# Mutations in a minibinder against a Eubacteriales ferredoxin

A tryptophan on one of the target's strands was the most distinctive residue of this site, which extended across neighbouring strands and a long loop. The target was a ferredoxin from Eubacteriales, possibly a single domain of it, and a 70-residue minibinder faced it with four strands. The structures and binding effects described here, however plausible, were computed and never measured.

Target sequence: MHYVPACVHPEEGQKAEEVFIWTGADYDPGADLLAVTGCIWACPYSTIVLDFSCPLQPQPPEHWLDLRHIVDPDNTRFDDIEFVRWRSDALLLRCCDTENGRWKEARVSLERLQSVMSRYQKE

Starting binder: LDPKFLPVIEELRKILGPDVKSIDDMEIQIFKQGENTYIVVAEYKNRRAVGIVKTEGDKATIIKQYLFLN

Each variant was made from the running best, initially the starting binder, and compared with it. Mutated residues always belong to the binder, and their contact partners to the target.

1. Isoleucine 52 to methionine was paired with lysine 64 to leucine. The isoleucine had rested against target Tyr27 and Phe52, while the lysine had touched Phe52 and formed a salt bridge with Asp32. The predicted effect on binding was strongly negative. No reliable pose emerged, possibly because Asp32 lost its charged partner, though neither mutation was tested alone.

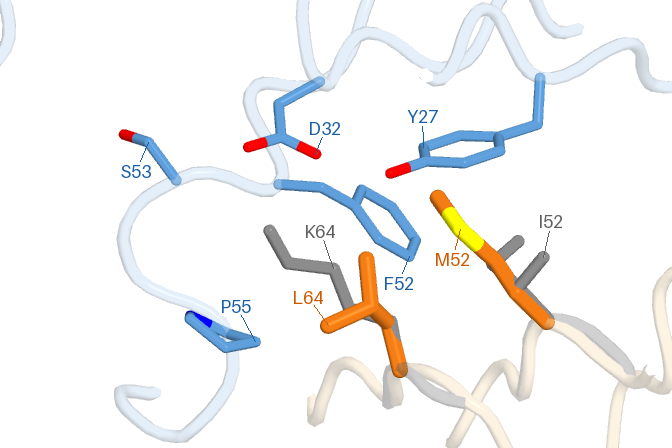
Mutations to Met52 and Leu64, laid onto the earlier pose near target Tyr27, Asp32 and Phe52, with old side chains gray, new ones orange and target residues blue. Each close-up shows one of several predicted models, with close polar atoms joined by dashes; the text counts only contacts that most of the models share.

2. Lysine 64 to methionine came with tyrosine 66 to methionine, replacing the partner of target Asp32 and a ring that had contacted Phe52 and Cys54 and hydrogen-bonded to Gln59. The pair left the modelled hold far looser. The binder could not be placed with confidence, perhaps because methionine could reproduce neither polar interaction.

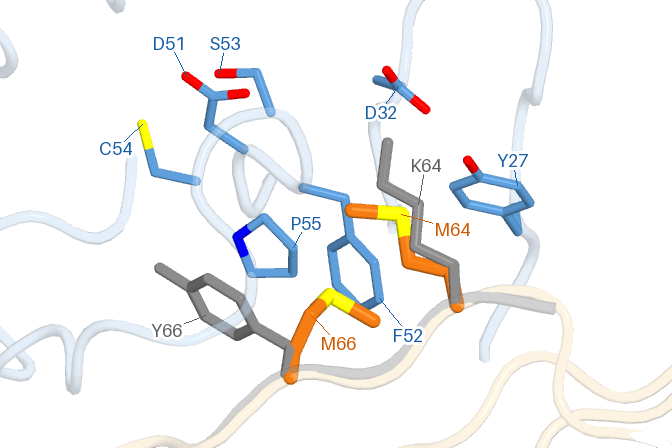
Mutations to Met64 and Met66, laid onto the earlier pose near target Asp32, Phe52 and Cys54.

3. Phenylalanine 31 to tryptophan accompanied valine 41 to phenylalanine. Phe31 had lain along target Trp22 through Ala25, and Val41 against Trp22. Predicted affinity declined. The larger side chains reached only the same residues, suggesting that the added bulk found no useful space.

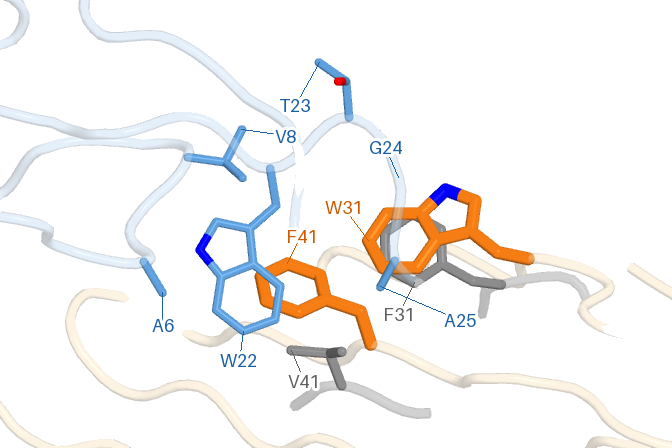
Mutations to Trp31 and Phe41 beside target Trp22 through Ala25.

4. Tyrosine 44 to glutamate was combined with phenylalanine 68 to leucine. Tyr44 had made no lasting contact, whereas Phe68 had touched target Trp22, Leu50, Gln59 and Trp64. The variant was predicted to bind better and became the running best. Leu68 kept all those partners except Gln59, and Glu44 stayed off the interface, so the contacts did not explain the gain.

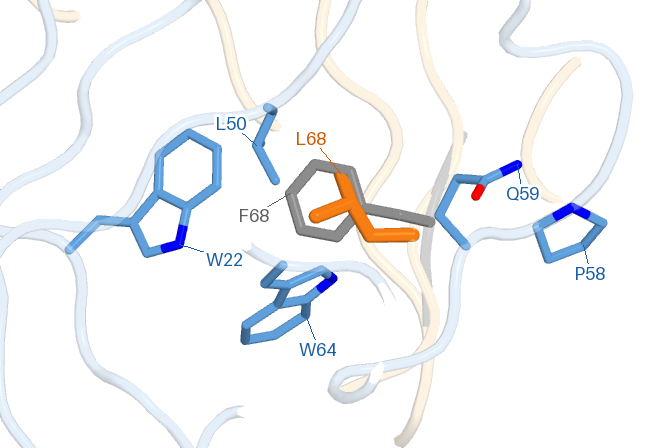
Phenylalanine 68 to leucine among target Trp22, Leu50, Gln59 and Trp64.

5. Lysine 64 to isoleucine joined tyrosine 66 to asparagine. The lysine had paired with target Asp32, and the tyrosine by then lay against Leu50, Asp51, Phe52, Pro55 and Gln59. Had the binder taken on both, the expected result would have been a large loss of binding. No dependable pose was found, plausibly because a salt bridge and a broad packing surface went together.

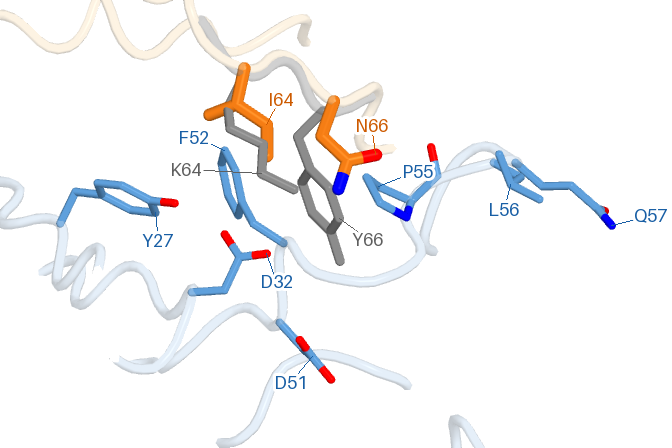
Mutations to Ile64 and Asn66, laid onto the earlier pose near target Asp32, Phe52 and Pro55.

6. Tyrosine 66 to arginine changed only that ring against the target's loop. The variant's computed binding outperformed the running best, and the mutation was carried forward. Arg66 contacted Phe52, Cys54 and Gln59 and hydrogen-bonded to the Cys54 backbone. A long side chain tipped with hydrogen-bond donors probably suited the loop's exposed carbonyls.

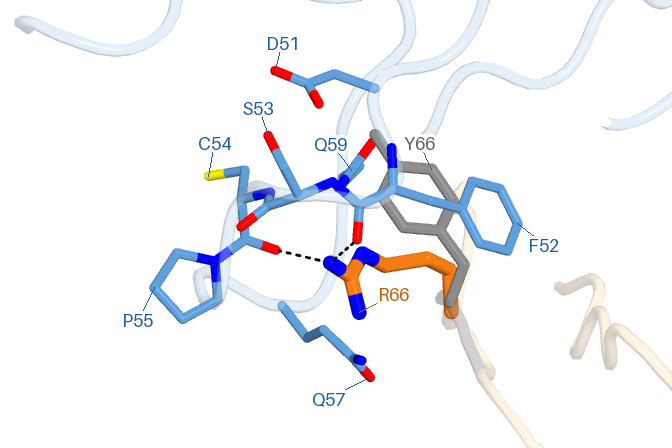
Tyrosine 66 to arginine beside target Phe52, Cys54 and Gln59.

7. Phenylalanine 31 to threonine replaced the ring covering target Trp22 through Ala25. Its modelled effect on binding was sharply negative. Thr31 only grazed Ala25. Glycine and alanine offer little side-chain surface, so this stretch likely needed a broad ring to reach it.

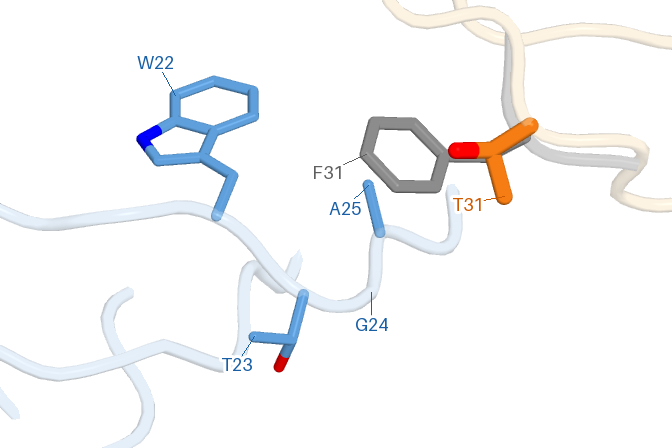
Phenylalanine 31 to threonine opposite target Trp22 through Ala25.

8. Isoleucine 39 to phenylalanine came with isoleucine 52 to methionine. Ile39 had touched target Ala25, Asp26, Tyr27 and Leu34, and Ile52 had touched Tyr27 and Phe52. The mutations left the predicted hold looser. Met52 kept its partners and Phe39 met Tyr27, Leu34 and Phe52, but the binder moved, perhaps to accommodate the ring. Despite new contacts, including a salt bridge from Arg66 to target Glu62, it lost hydrogen bonds to Asp26 and Cys54.

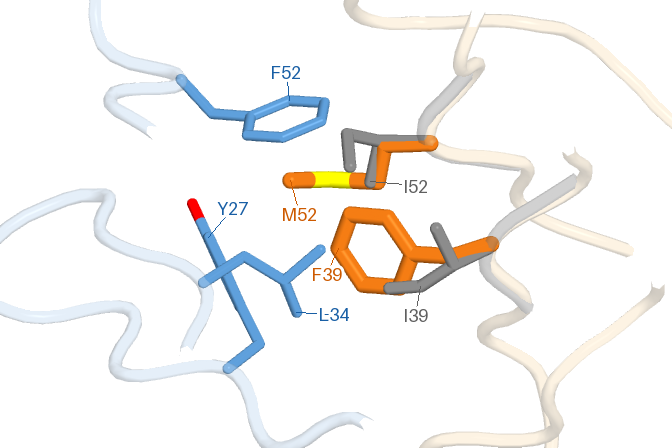
Mutations to Phe39 and Met52 near target Tyr27, Leu34 and Phe52, with the old binder laid onto the new pose.

9. Asparagine 70 to methionine altered the binder's last residue, which had brushed the target's first three residues, Pro61 and Trp64. Predicted affinity held about steady, and the mutation was not kept. Met70 settled against Trp64, but a contact from a presumably mobile chain end may have been worth little.

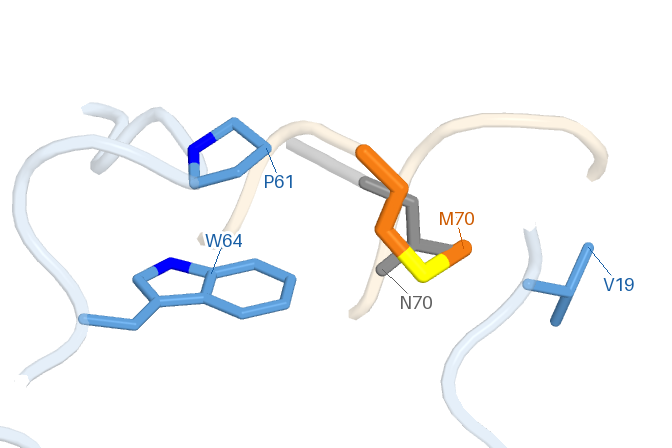
Asparagine 70 to methionine near target Pro61 and Trp64.

10. Leucine 69 to histidine changed a residue that had leaned on target Pro58 and shared a backbone hydrogen bond with Gln59. The variant was predicted to bind worse. His69 lost both interactions and only skimmed Pro60, Pro61 and Trp64. Aliphatic packing against the proline may have helped align the two backbones.

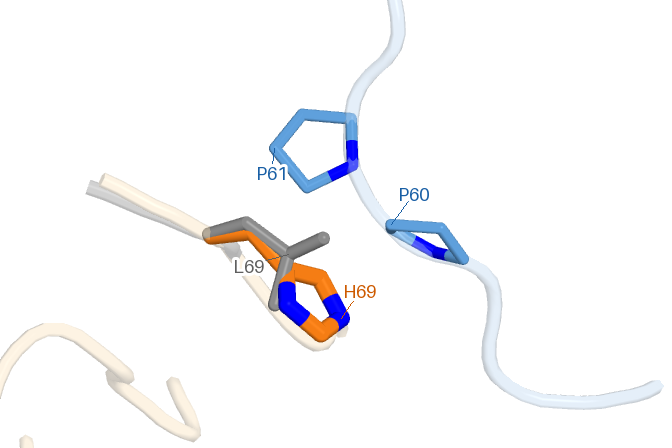
Leucine 69 to histidine near target Pro60 and Pro61, with the old binder laid onto the new pose.

11. Valine 50 to methionine was paired with arginine 66 to tyrosine. Val50 had touched target Trp22 and Phe52, and Arg66 had lain along the loop, bonded to Cys54. Adopting both would have brought a large loss of predicted binding. The pose was too uncertain to assign contacts. The reversion undid an earlier gain, and methionine may also have crowded the two target rings.

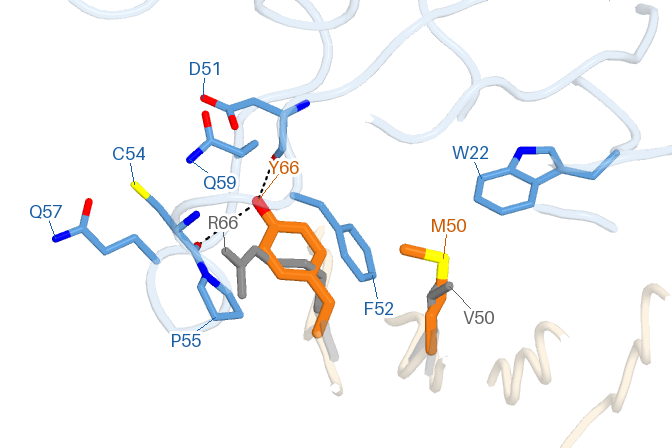
Mutations to Met50 and Tyr66 near target Trp22, Phe52 and Cys54.

12. Glutamate 43 to aspartate shortened a side chain that had only just reached target Val19. The variant's modelled binding fell far below the running best. Asp43 grazed Val8, and in a shifted pose binder Val40 met Trp22, Gln33 lost its hydrogen bonds to Asp26 and Tyr27, and Ile39 left Ala25. Those losses could account for the decline, but why so small a mutation moved the binder was unclear.

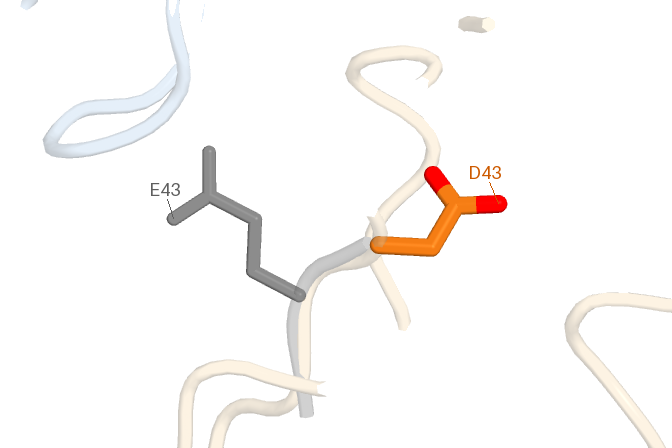
Glutamate 43 to aspartate, with the old binder laid onto the new pose and no target residue close enough to draw.

13. Phenylalanine 31 to leucine accompanied arginine 66 to asparagine, changing the contacts with target Trp22 through Ala25 and with Phe52, Cys54 and Gln59. The computed effect on binding was negative. Leu31 reached only Trp22 and Gly24, while Asn66 touched Phe52 and bonded to the backbone of Asp51 in place of Cys54. Shorter reach at either position could have been responsible.

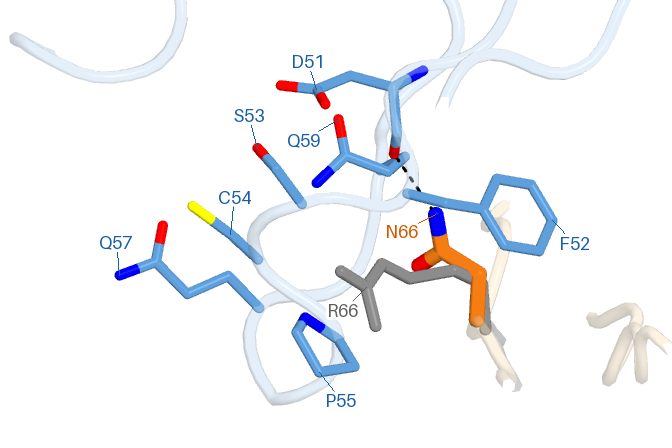
Arginine 66 to asparagine beside target Asp51, Phe52 and Cys54.

14. Glutamine 65 to tryptophan came with leucine 68 to phenylalanine. Gln65 had brushed target Phe52, and Leu68 had rested on Trp22 and Trp64. The pair left the predicted hold tighter, and both were kept. The binder shifted, with Trp65 against Gln57 and Phe68 against Leu50, Phe52 and Gln59, while Lys64 gained contact with Phe52 and Leu69 with Pro60. Wider coverage of the loop probably helped, though neither mutation could be credited alone.

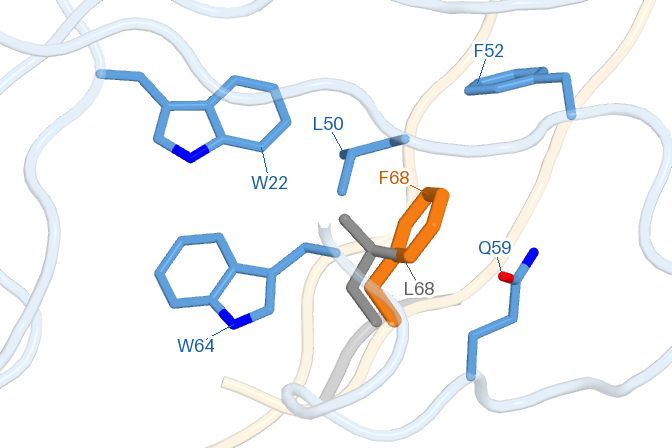
Leucine 68 to phenylalanine among target Trp22, Leu50, Phe52 and Gln59.

15. Arginine 66 to glutamine joined leucine 69 to lysine. Arg66 had bonded to the backbone of target Phe52 and Cys54, and Leu69 had touched Pro58 and Pro60 and paired with Gln59. Computed affinity was about unchanged, and the running best stayed. Gln66 kept both bonds and added one to Gln59, while Lys69 retained Pro58 and the backbone pairing. This suggested that hydrogen bonding mattered more than charge at position 66.

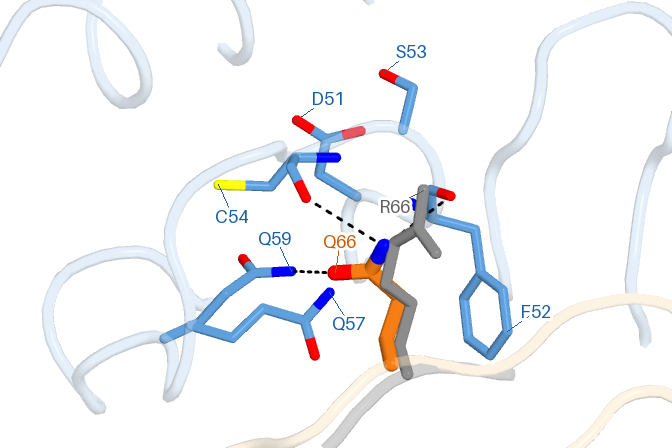
Arginine 66 to glutamine beside target Phe52, Cys54 and Gln59.

16. Valine 50 to leucine was combined with asparagine 70 to leucine. Val50 had sat against target Trp22 and Phe52, and Asn70 had grazed Pro61. The variant was predicted to bind much worse. The leucine at 50 added Leu34 and the one at 70 skimmed Cys7, but the binder moved, losing Trp65's contact with Gln57 and hydrogen bonds to Cys54 and Gln57. Extra bulk at 50 may have pried it from the loop.

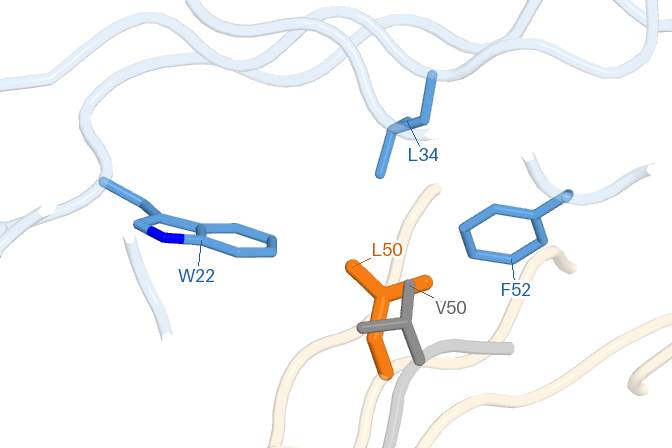
Valine 50 to leucine among target Trp22, Leu34 and Phe52.

17. Phenylalanine 31 to serine came with lysine 64 to arginine, replacing the ring over target Trp22 through Ala25 and the partner of Asp32. Had the binder adopted them, a severe loss of binding would have been expected. Arg64 kept the salt bridge and bonded to the Phe52 backbone, but Ser31 made no lasting contact and Ile39 lost Leu34. As with threonine, the missing ring was the likelier cause.

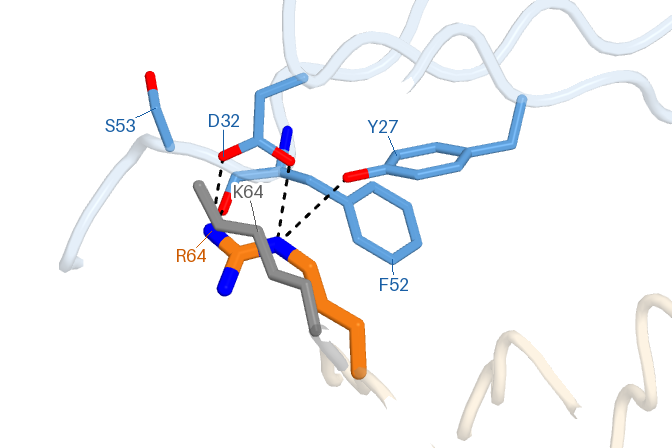
Lysine 64 to arginine near target Tyr27, Asp32 and Phe52.

18. Lysine 45 to glycine accompanied arginine 48 to phenylalanine. Lys45, in a binder loop, had no stable partner, while Arg48 had touched target Trp22 and bonded to the Phe20 backbone. The variant's predicted binding surpassed the running best, and both mutations were carried forward. Gly45 stayed off the interface, and Phe48 nestled against Trp22, Leu50 and Trp64. A ring plausibly suited this hydrophobic cluster better than a charge, although the glycine may have contributed.

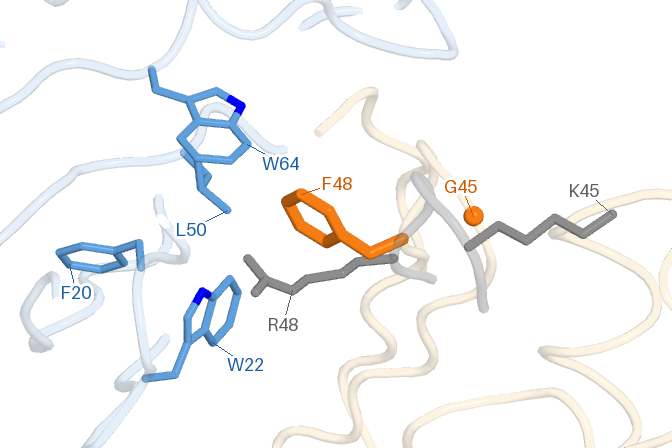
Mutations to Gly45 and Phe48, shown with target Phe20, Trp22, Leu50 and Trp64.

19. Leucine 67 to glutamine changed a residue that had touched target Pro58 and bonded through its backbone to Gln57 and Gln59. The predicted effect on binding was negative. Gln67 kept Pro58 and Gln59, but binder positions 65, 66 and 67 all lost Gln57, with Trp65 moving to Leu56. Leucine may have helped keep this part of the loop seated.

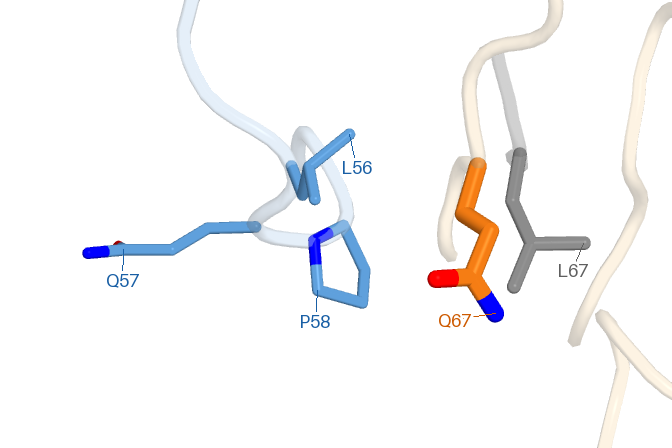
Leucine 67 to glutamine beside target Leu56, Gln57 and Pro58.

Variant 18 was the overall best, with a confidently modelled interface and far better predicted binding than the start. It carried Glu44, Gly45, Phe48, Trp65 and Arg66, with position 68 back at phenylalanine.

Final binder: LDPKFLPVIEELRKILGPDVKSIDDMEIQIFKQGENTYIVVAEEGNRFAVGIVKTEGDKATIIKWRLFLN

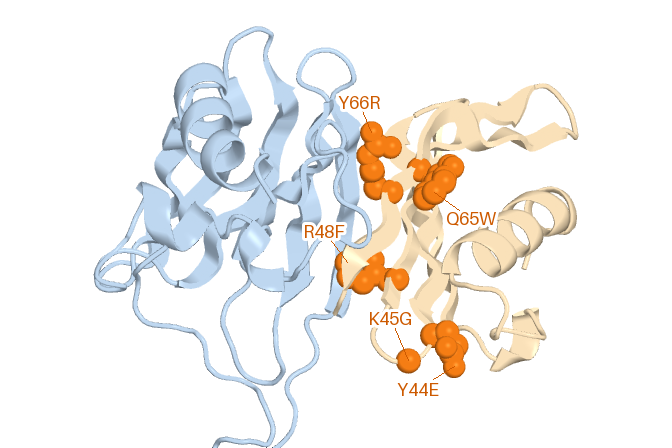
The final complex, with the target pale blue, the binder pale orange and side chains that differ from the start as orange spheres.

The predictions favored a hydrophobic face over target Trp22 and Phe52, with aromatic rings at binder positions 31 and 48 and compact, branched side chains at 39, 41, 50 and 52. Position 68 accepted leucine or phenylalanine, depending on context. Around that face they favored polar anchors: Gln33 for target Asp26 and Tyr27, a positive charge at 64 for Asp32, and a long hydrogen-bond donor at 66 for the loop backbone. Binder Trp65, Leu67 and Leu69 covered target Gln57 through Gln59, with both leucines pairing backbone to backbone. The predictions argued against shrinking Phe31, and against aspartate at 43, glutamine at 67 or histidine at 69. On the evidence of paired mutations only, they also disfavored enlarging the compact hydrophobic residues or removing the charge at 64.